# Substitutions in a minibinder against a Hymenobacter AAA family ATPase

The target was an AAA family ATPase from Hymenobacter: MALYVISGGPGAGKTTLLAALRRAGFVGVAEVSRALIQEQVALGSGLVPWLDLGGFAELAQARMVAQYVAASQHAGPVFFDRGLPDLLAYLEVASQPVPASTHAAVAAHPYQSPVFLAPPWPDIYVNDAERWQTFAEAQALYQALRRTYQALGYPVLDLPKASVAERVAFVQTVVGT

Starting minibinder: SEEEERERREREREIEREIIRQASEFFRRMERLLADGSGSEEAAQDLELVKLFINNFEDVEDD

A model of the two together, with the target as the first chain:
Amino acid sequence: MALYVISGGPGAGKTTLLAALRRAGFVGVAEVSRALIQEQVALGSGLVPWLDLGGFAELAQARMVAQYVAASQHAGPVFFDRGLPDLLAYLEVASQPVPASTHAAVAAHPYQSPVFLAPPWPDIYVNDAERWQTFAEAQALYQALRRTYQALGYPVLDLPKASVAERVAFVQTVVGT
Amino acid sequence: SEEEERERREREREIEREIIRQASEFFRRMERLLADGSGSEEAAQDLELVKLFINNFEDVEDD
Repeated sequence: MALYVISGGPGAGKTTLLAALRRAGFVGVAEVSRALIQEQVALGSGLVPWLDLGGFAELAQARMVAQYVAASQHAGPVFFDRGLPDLLAYLEVASQPVPASTHAAVAAHPYQSPVFLAPPWPDIYVNDAERWQTFAEAQALYQALRRTYQALGYPVLDLPKASVAERVAFVQTVVGT
Repeated sequence: SEEEERERREREREIEREIIRQASEFFRRMERLLADGSGSEEAAQDLELVKLFINNFEDVEDD
């Protein structure tokens, strides 16, 4: 099986690319935080980042591991919208310690090389009323992601700053579909 | 039915509005705390991590 990561800062076209890969017939695994937040608010549990940050981080890590294990059953390529190492990058950006359990989860669940990163792209970055991160913060996350994946031994390839179709073709060429 | 589908979509939008309301209140509260100089380094670190977890919730289509 071949489990690939597509990551990057917000507003760099990552979600659009994943949708296009799915339309092209590939398996895509969505980022966990959006769905978890929706689920927890619907339940009224209080297990959301702004009320129980540590509990939410544990929940997100557990969901990512579950998604990894499920995807490992697939014979063809699987593309993840973020990987477990993204949690390391998040903690680095936020200047918070990395739990031993997070290091262990990352080590136990290796992805296929290479890792694809959506680079910061000012032309498409949208900063609207509900976006709480600036472009500079998106750039900082991108750099932390690059450092994190490289430190784990992954070759990192930037996605071209080009159309969705060109990005899909790039990914397909690299993975040898 | 159409009524059931309409009610489902309305509940989903209501959850979305509630998420935005809660998150916005938290960010405004943290920004005030940090702006007046009484906020802690911990508060700033927590704010950053919360932003990182919700970044894909805010990440509507980039087209």

All structures and binding effects here were predicted from computer models, not measured.

## Trial 1: Q45H/K51T

The Q45H/K51T variant was predicted to perform on par with its parent, the starting design. On binder helix 2, H45 still lay against target A94 and S95 but lost the hydrogen bond to the S95 backbone. T51 traded a salt bridge with target E137 for contact with W132. Neither lost bond seemed essential, and the parent was kept.

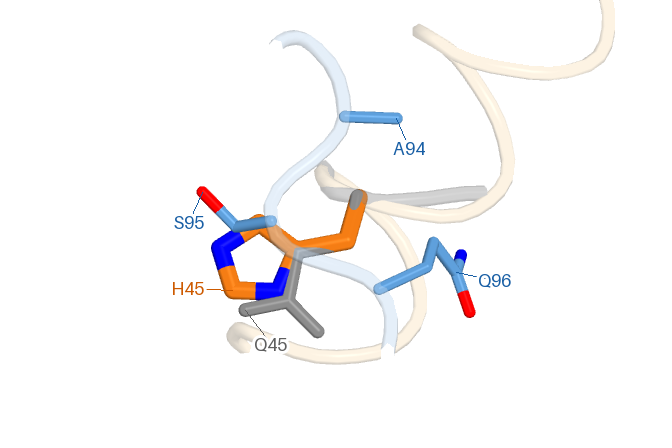
Q45H beside target A94, S95 and Q96, with the old side chain gray, the new one orange and target residues blue. Dashes in these pictures mark polar contacts in a single prediction; only those that persist from model to model count as bonds in the text.

## Trial 2: D59V/D62N

Predicted affinity after D59V/D62N was essentially unchanged. V59 gave up a hydrogen bond to the backbone of target G11, while binder position 62 had no stable contact either way. This end of the binder apparently contributed little.

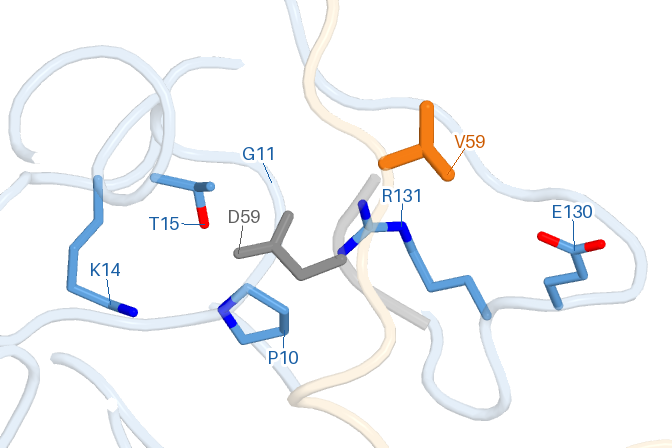
D59V near target P10, G11 and K14.

## Trial 3: E16A/F27Y/E48L/L49P

Carrying E16A/F27Y/E48L/L49P, the binder was severely impaired in predicted binding. It could not be placed reliably on the target. In the parent, L49 nestled against target L53, Y90, L91 and A94, and E16 paired with target R34. Proline probably disrupted helix 2 at that hydrophobic patch, though the other substitutions may have contributed.

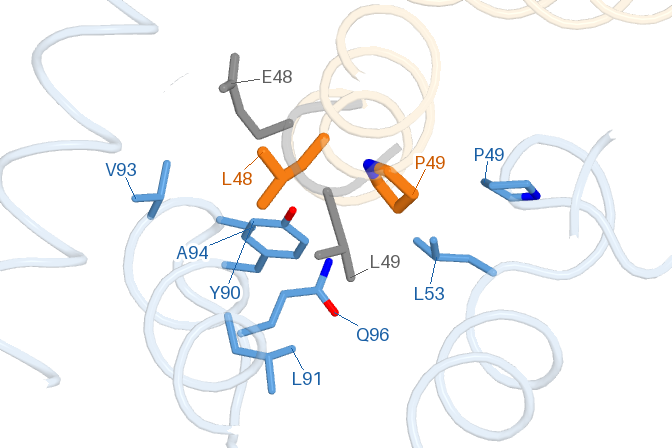
L49P and E48L overlaid on the parent's pose, near target L53, Y90, L91 and A94.

## Trial 4: I15E/I19A

The I15E/I19A variant was predicted to perform worse than the parent. Both helix 1 isoleucines had covered target Q38 and V41. E15 reached only target A42, and A19 merely grazed target I37, V41 and W50. This surface seemed to need larger nonpolar side chains.

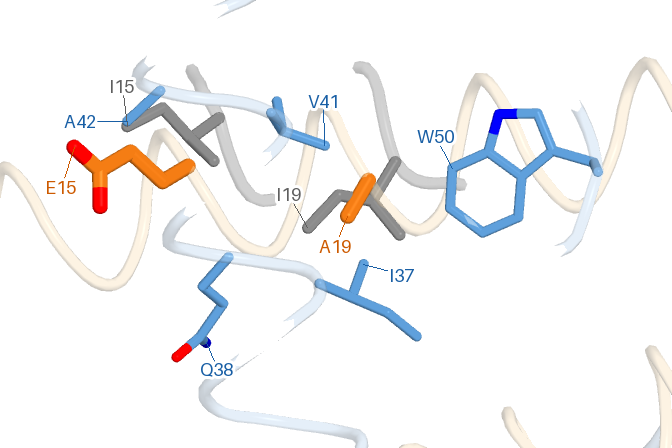
I19A and I15E facing target I37, Q38, V41 and A42.

## Trial 5: I19Q/S24P/F57L/D59S

Computed affinity following I19Q/S24P/F57L/D59S was far lower. No trustworthy binding mode emerged, leaving only the old contacts as clues. Glutamine put a polar group where I19 had met target I37 and V41, leucine replaced the ring against target R34, and P24 may have broken helix 1.

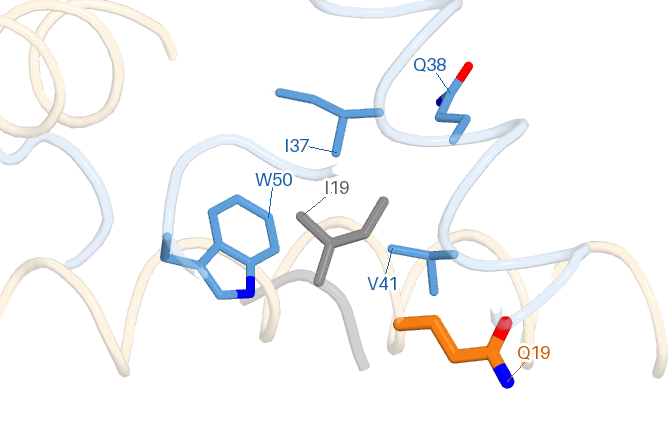
I19Q superimposed on the parent's pose, with target I37, Q38, V41 and W50.

## Trial 6: I19M/Q45S/L52W/F53V

With I19M/Q45S/L52W/F53V, modelled binding was much weaker than the parent's. Binder F53 had filled a pocket lined by target P49, L53, F56, A57, L87 and Y90. Valine reached only P49 and F56 there, and the backbone hydrogen bond to target S33 disappeared.

M19 kept its partners, S45 bonded to the backbone of target A94, and W52 touched more of the target than leucine had. The underfilled pocket was therefore the likeliest cause.

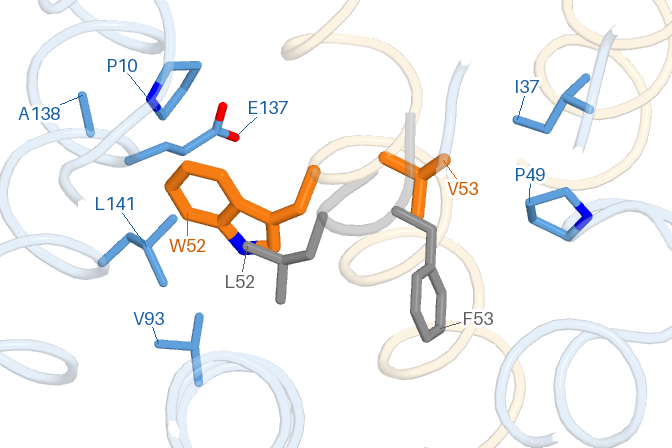
F53V and L52W among target P49, V93, E137 and L141.

## Trial 7: S24A/F26V/K51W/D62S

The S24A/F26V/K51W/D62S variant fared far worse than the parent in the predictions. Its position on the target was uncertain. Valine removed the ring resting on target W50, while tryptophan put bulk in place of the lysine paired with target E137. Since trial 1 tolerated losing that salt bridge, crowding or lost aromatic packing seemed more plausible.

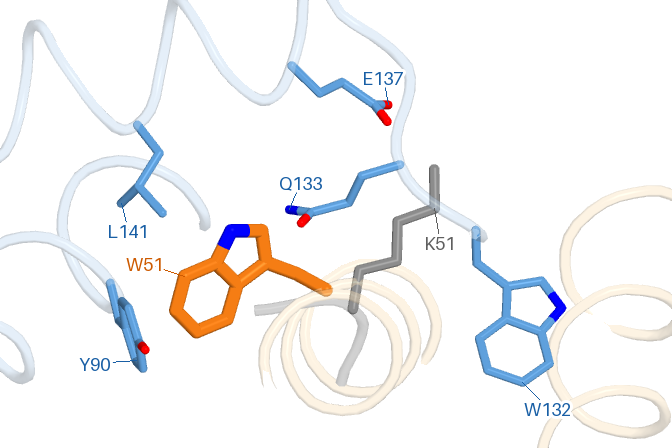
K51W laid onto the parent's pose, near target W132, Q133 and E137.

## Trial 8: F26Y/E42Q

Predicted affinity after F26Y/E42Q was higher, and this variant became the parent. Y26 preserved the aromatic contact with target W50, while Q42 shed a negative charge and brushed target Q96. Elsewhere, binder N56 gained a hydrogen bond to target R82, and Q45 lost one to target S95. These modest shifts did not reveal which substitution helped.

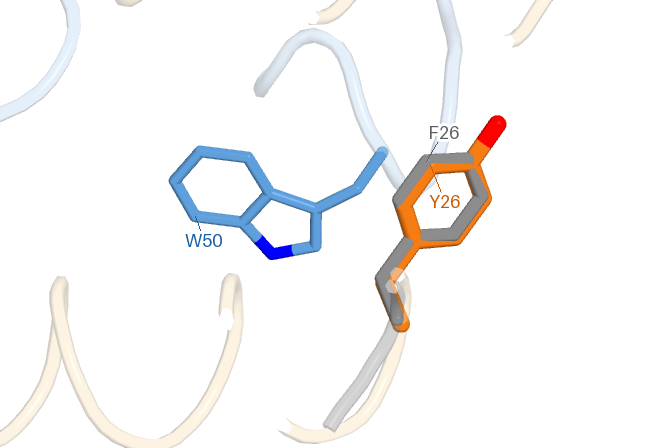
F26Y against target W50.

## Trial 9: Y26F/Q45R/N56P/E58D

Carrying Y26F/Q45R/N56P/E58D, the binder was about unchanged in predicted binding. P56 lost asparagine's hydrogen bonds to target E31, R82 and Y90, but its backbone bonded to target R34. R45 and D58 added bonds to the target backbone, and F26 still met target W50. Gains and losses may have cancelled.

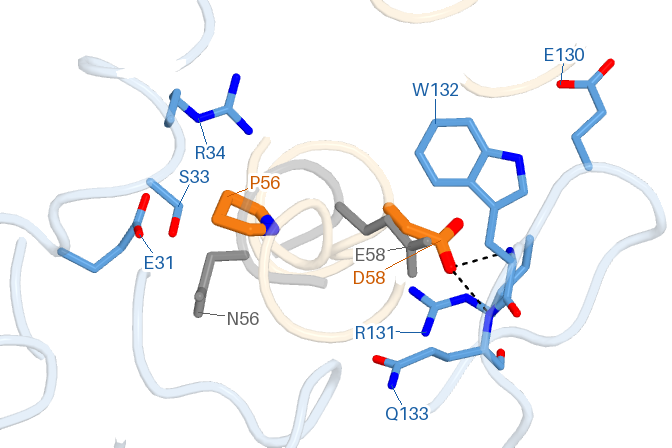
N56P and E58D with target E31, R34, W132 and Q133.

## Trial 10: E18S/I20V/Q45A/D63Y

The E18S/I20V/Q45A/D63Y variant was computed to roughly match the parent. S18 largely withdrew from target V41, V20 stayed on target W132, and A45 retained the bond from its backbone to target Q96, which needs no particular side chain. Y63 settled against target G13 and T16, with no net benefit.

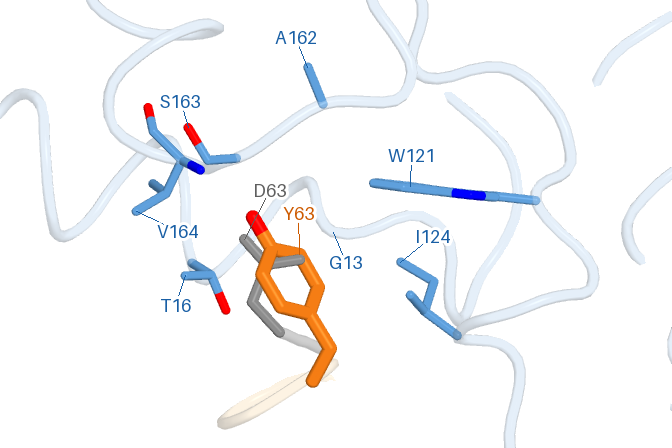
D63Y near target G13 and T16.

## Trial 11: E31K/D62E

Modelled affinity following E31K/D62E stayed about level. Binder position 31 made no lasting contact with either charge, and E62 lost only glancing contacts with target T16 and I124. Both positions appeared peripheral.

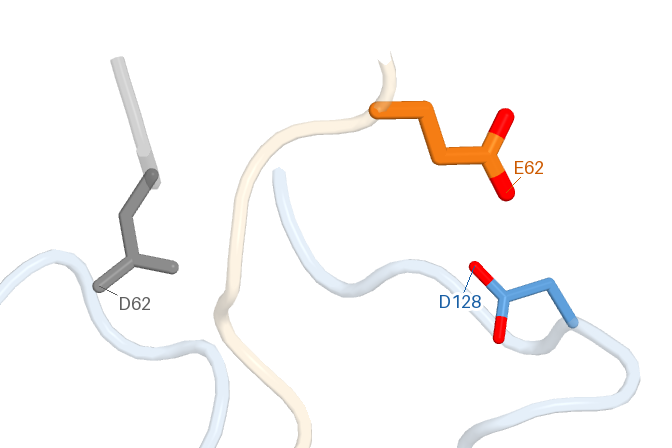
D62E near target D128, with the parent laid onto the new pose.

## Trial 12: A23N/F27I/V50L/F57E

With A23N/F27I/V50L/F57E, predicted binding fell sharply. The modelling gave no dependable complex. Binder A23 had sat against target W50 and W132, and V50 against target P49, W50 and L53, so larger residues may not have fitted. The variant also lost the rings that had met target W132 and R34, leaving no single culprit.

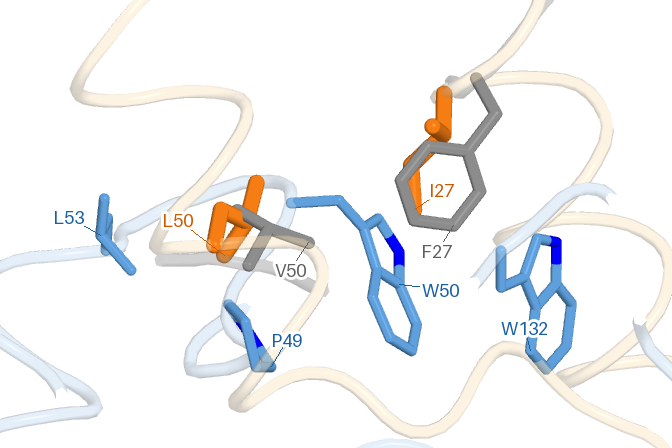
V50L and F27I overlaid on the parent's pose, with target P49, W50, L53 and W132.

## Trial 13: E48A/E58D

The E48A/E58D variant was expected to perform much like the parent. A48 still touched target A94 and removed a negative charge near target E137, while the shorter D58 slipped off target W132. Any relief from repulsion may have been offset by lost packing.

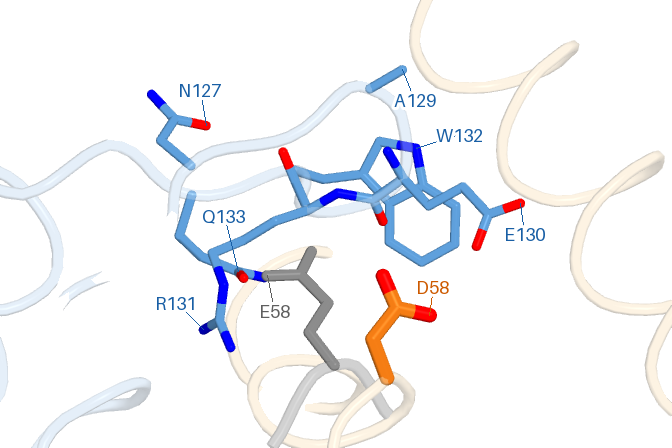
E58D beside target R131, W132 and Q133.

## Trial 14: I15L/F27I/N55E/N56P

Computed affinity after I15L/F27I/N55E/N56P was higher, making this the new parent. L15 kept the contacts with target Q38, V41 and A42, and I27 remained on target W132. E55 formed a salt bridge with target R82, which binder N56 had previously hydrogen-bonded, while the P56 backbone bonded to target R34.

The new charge pair was a plausible contributor, although no variant isolated it. The result also suggested that F27I alone had not caused the drop in trial 12.

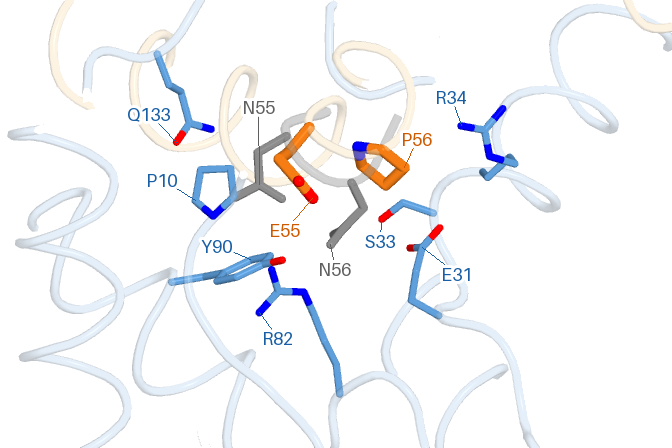
N56P and N55E with target P10, E31, R34 and R82.

## Trial 15: S24Q/D62N

Carrying S24Q/D62N, the binder showed no clear change in predicted binding. Q24 leaned on target W132 and hydrogen-bonded to E130, while binder position 62 stayed unengaged. The added bond may have done little more than replace bonds to water.

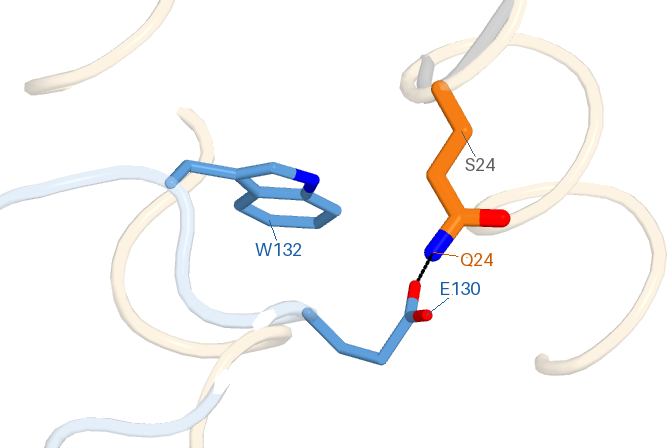
S24Q beside target E130 and W132.

## Trial 16: A23G/Y26F/L52F/F53A

The A23G/Y26F/L52F/F53A variant was predicted to perform far worse than the parent. Like valine in trial 6, A53 reached only target P49 and F56, again implicating the underfilled pocket. G23 nearly lost contact with target W50 and W132 and may have loosened helix 1. F26 and F52 kept their earlier partners.

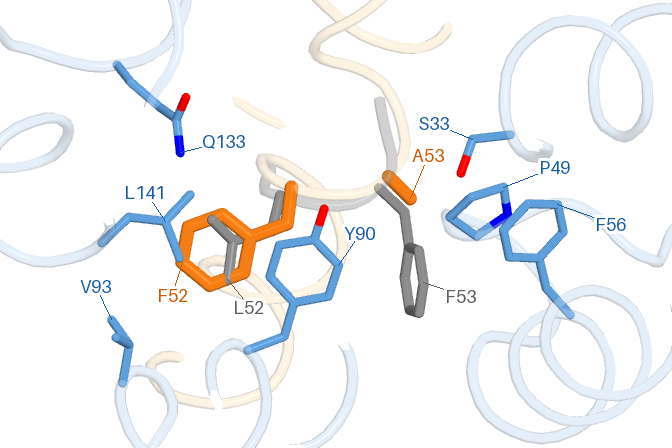
F53A and L52F among target P49, F56, Y90 and L141.

## What this target wants from a binder

The best predicted design came from trial 14 and carried I15L/F26Y/F27I/E42Q/N55E/N56P relative to the start: SEEEERERRERERELEREIIRQASEYIRRMERLLADGSGSEQAAQDLELVKLFIEPFEDVEDD

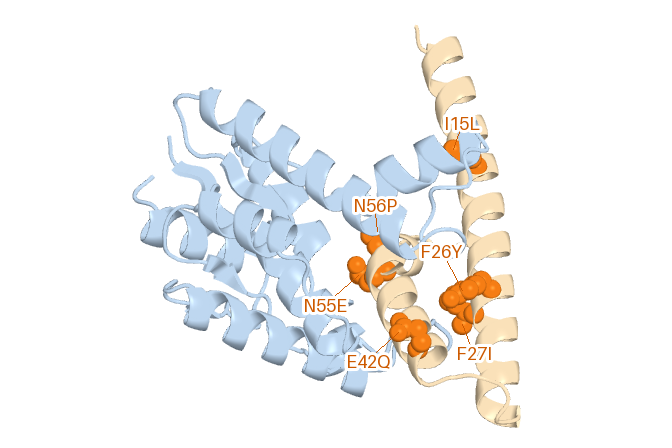
The final complex, with the target pale blue, the binder pale orange and side chains that differ from the start as orange spheres.

The predictions favored a hydrophobic center on binder helix 2, with F53 filling its pocket and L49, V50, L52 and I54 around it. On helix 1, they favored sizeable aliphatic residues at 15 and 19 against target V41. Target W50 and W132 were best served by a small alanine at binder position 23, an aromatic at 26 and a hydrophobe at 27. Around this center, the best design had a neutral Q42 and an acidic E55 facing target R82. Because substitutions came in groups, these individual preferences remained inferences.

Binder positions 45, 58 and 62 tolerated changes, and extra peripheral contacts brought little. The predictions argued against shrinking F53, putting small or polar residues at 15 and 19, and crowding 23, 50 or 51. Proline accompanied large losses at 24 and 49, but was accepted at 56, nearer the end of helix 2.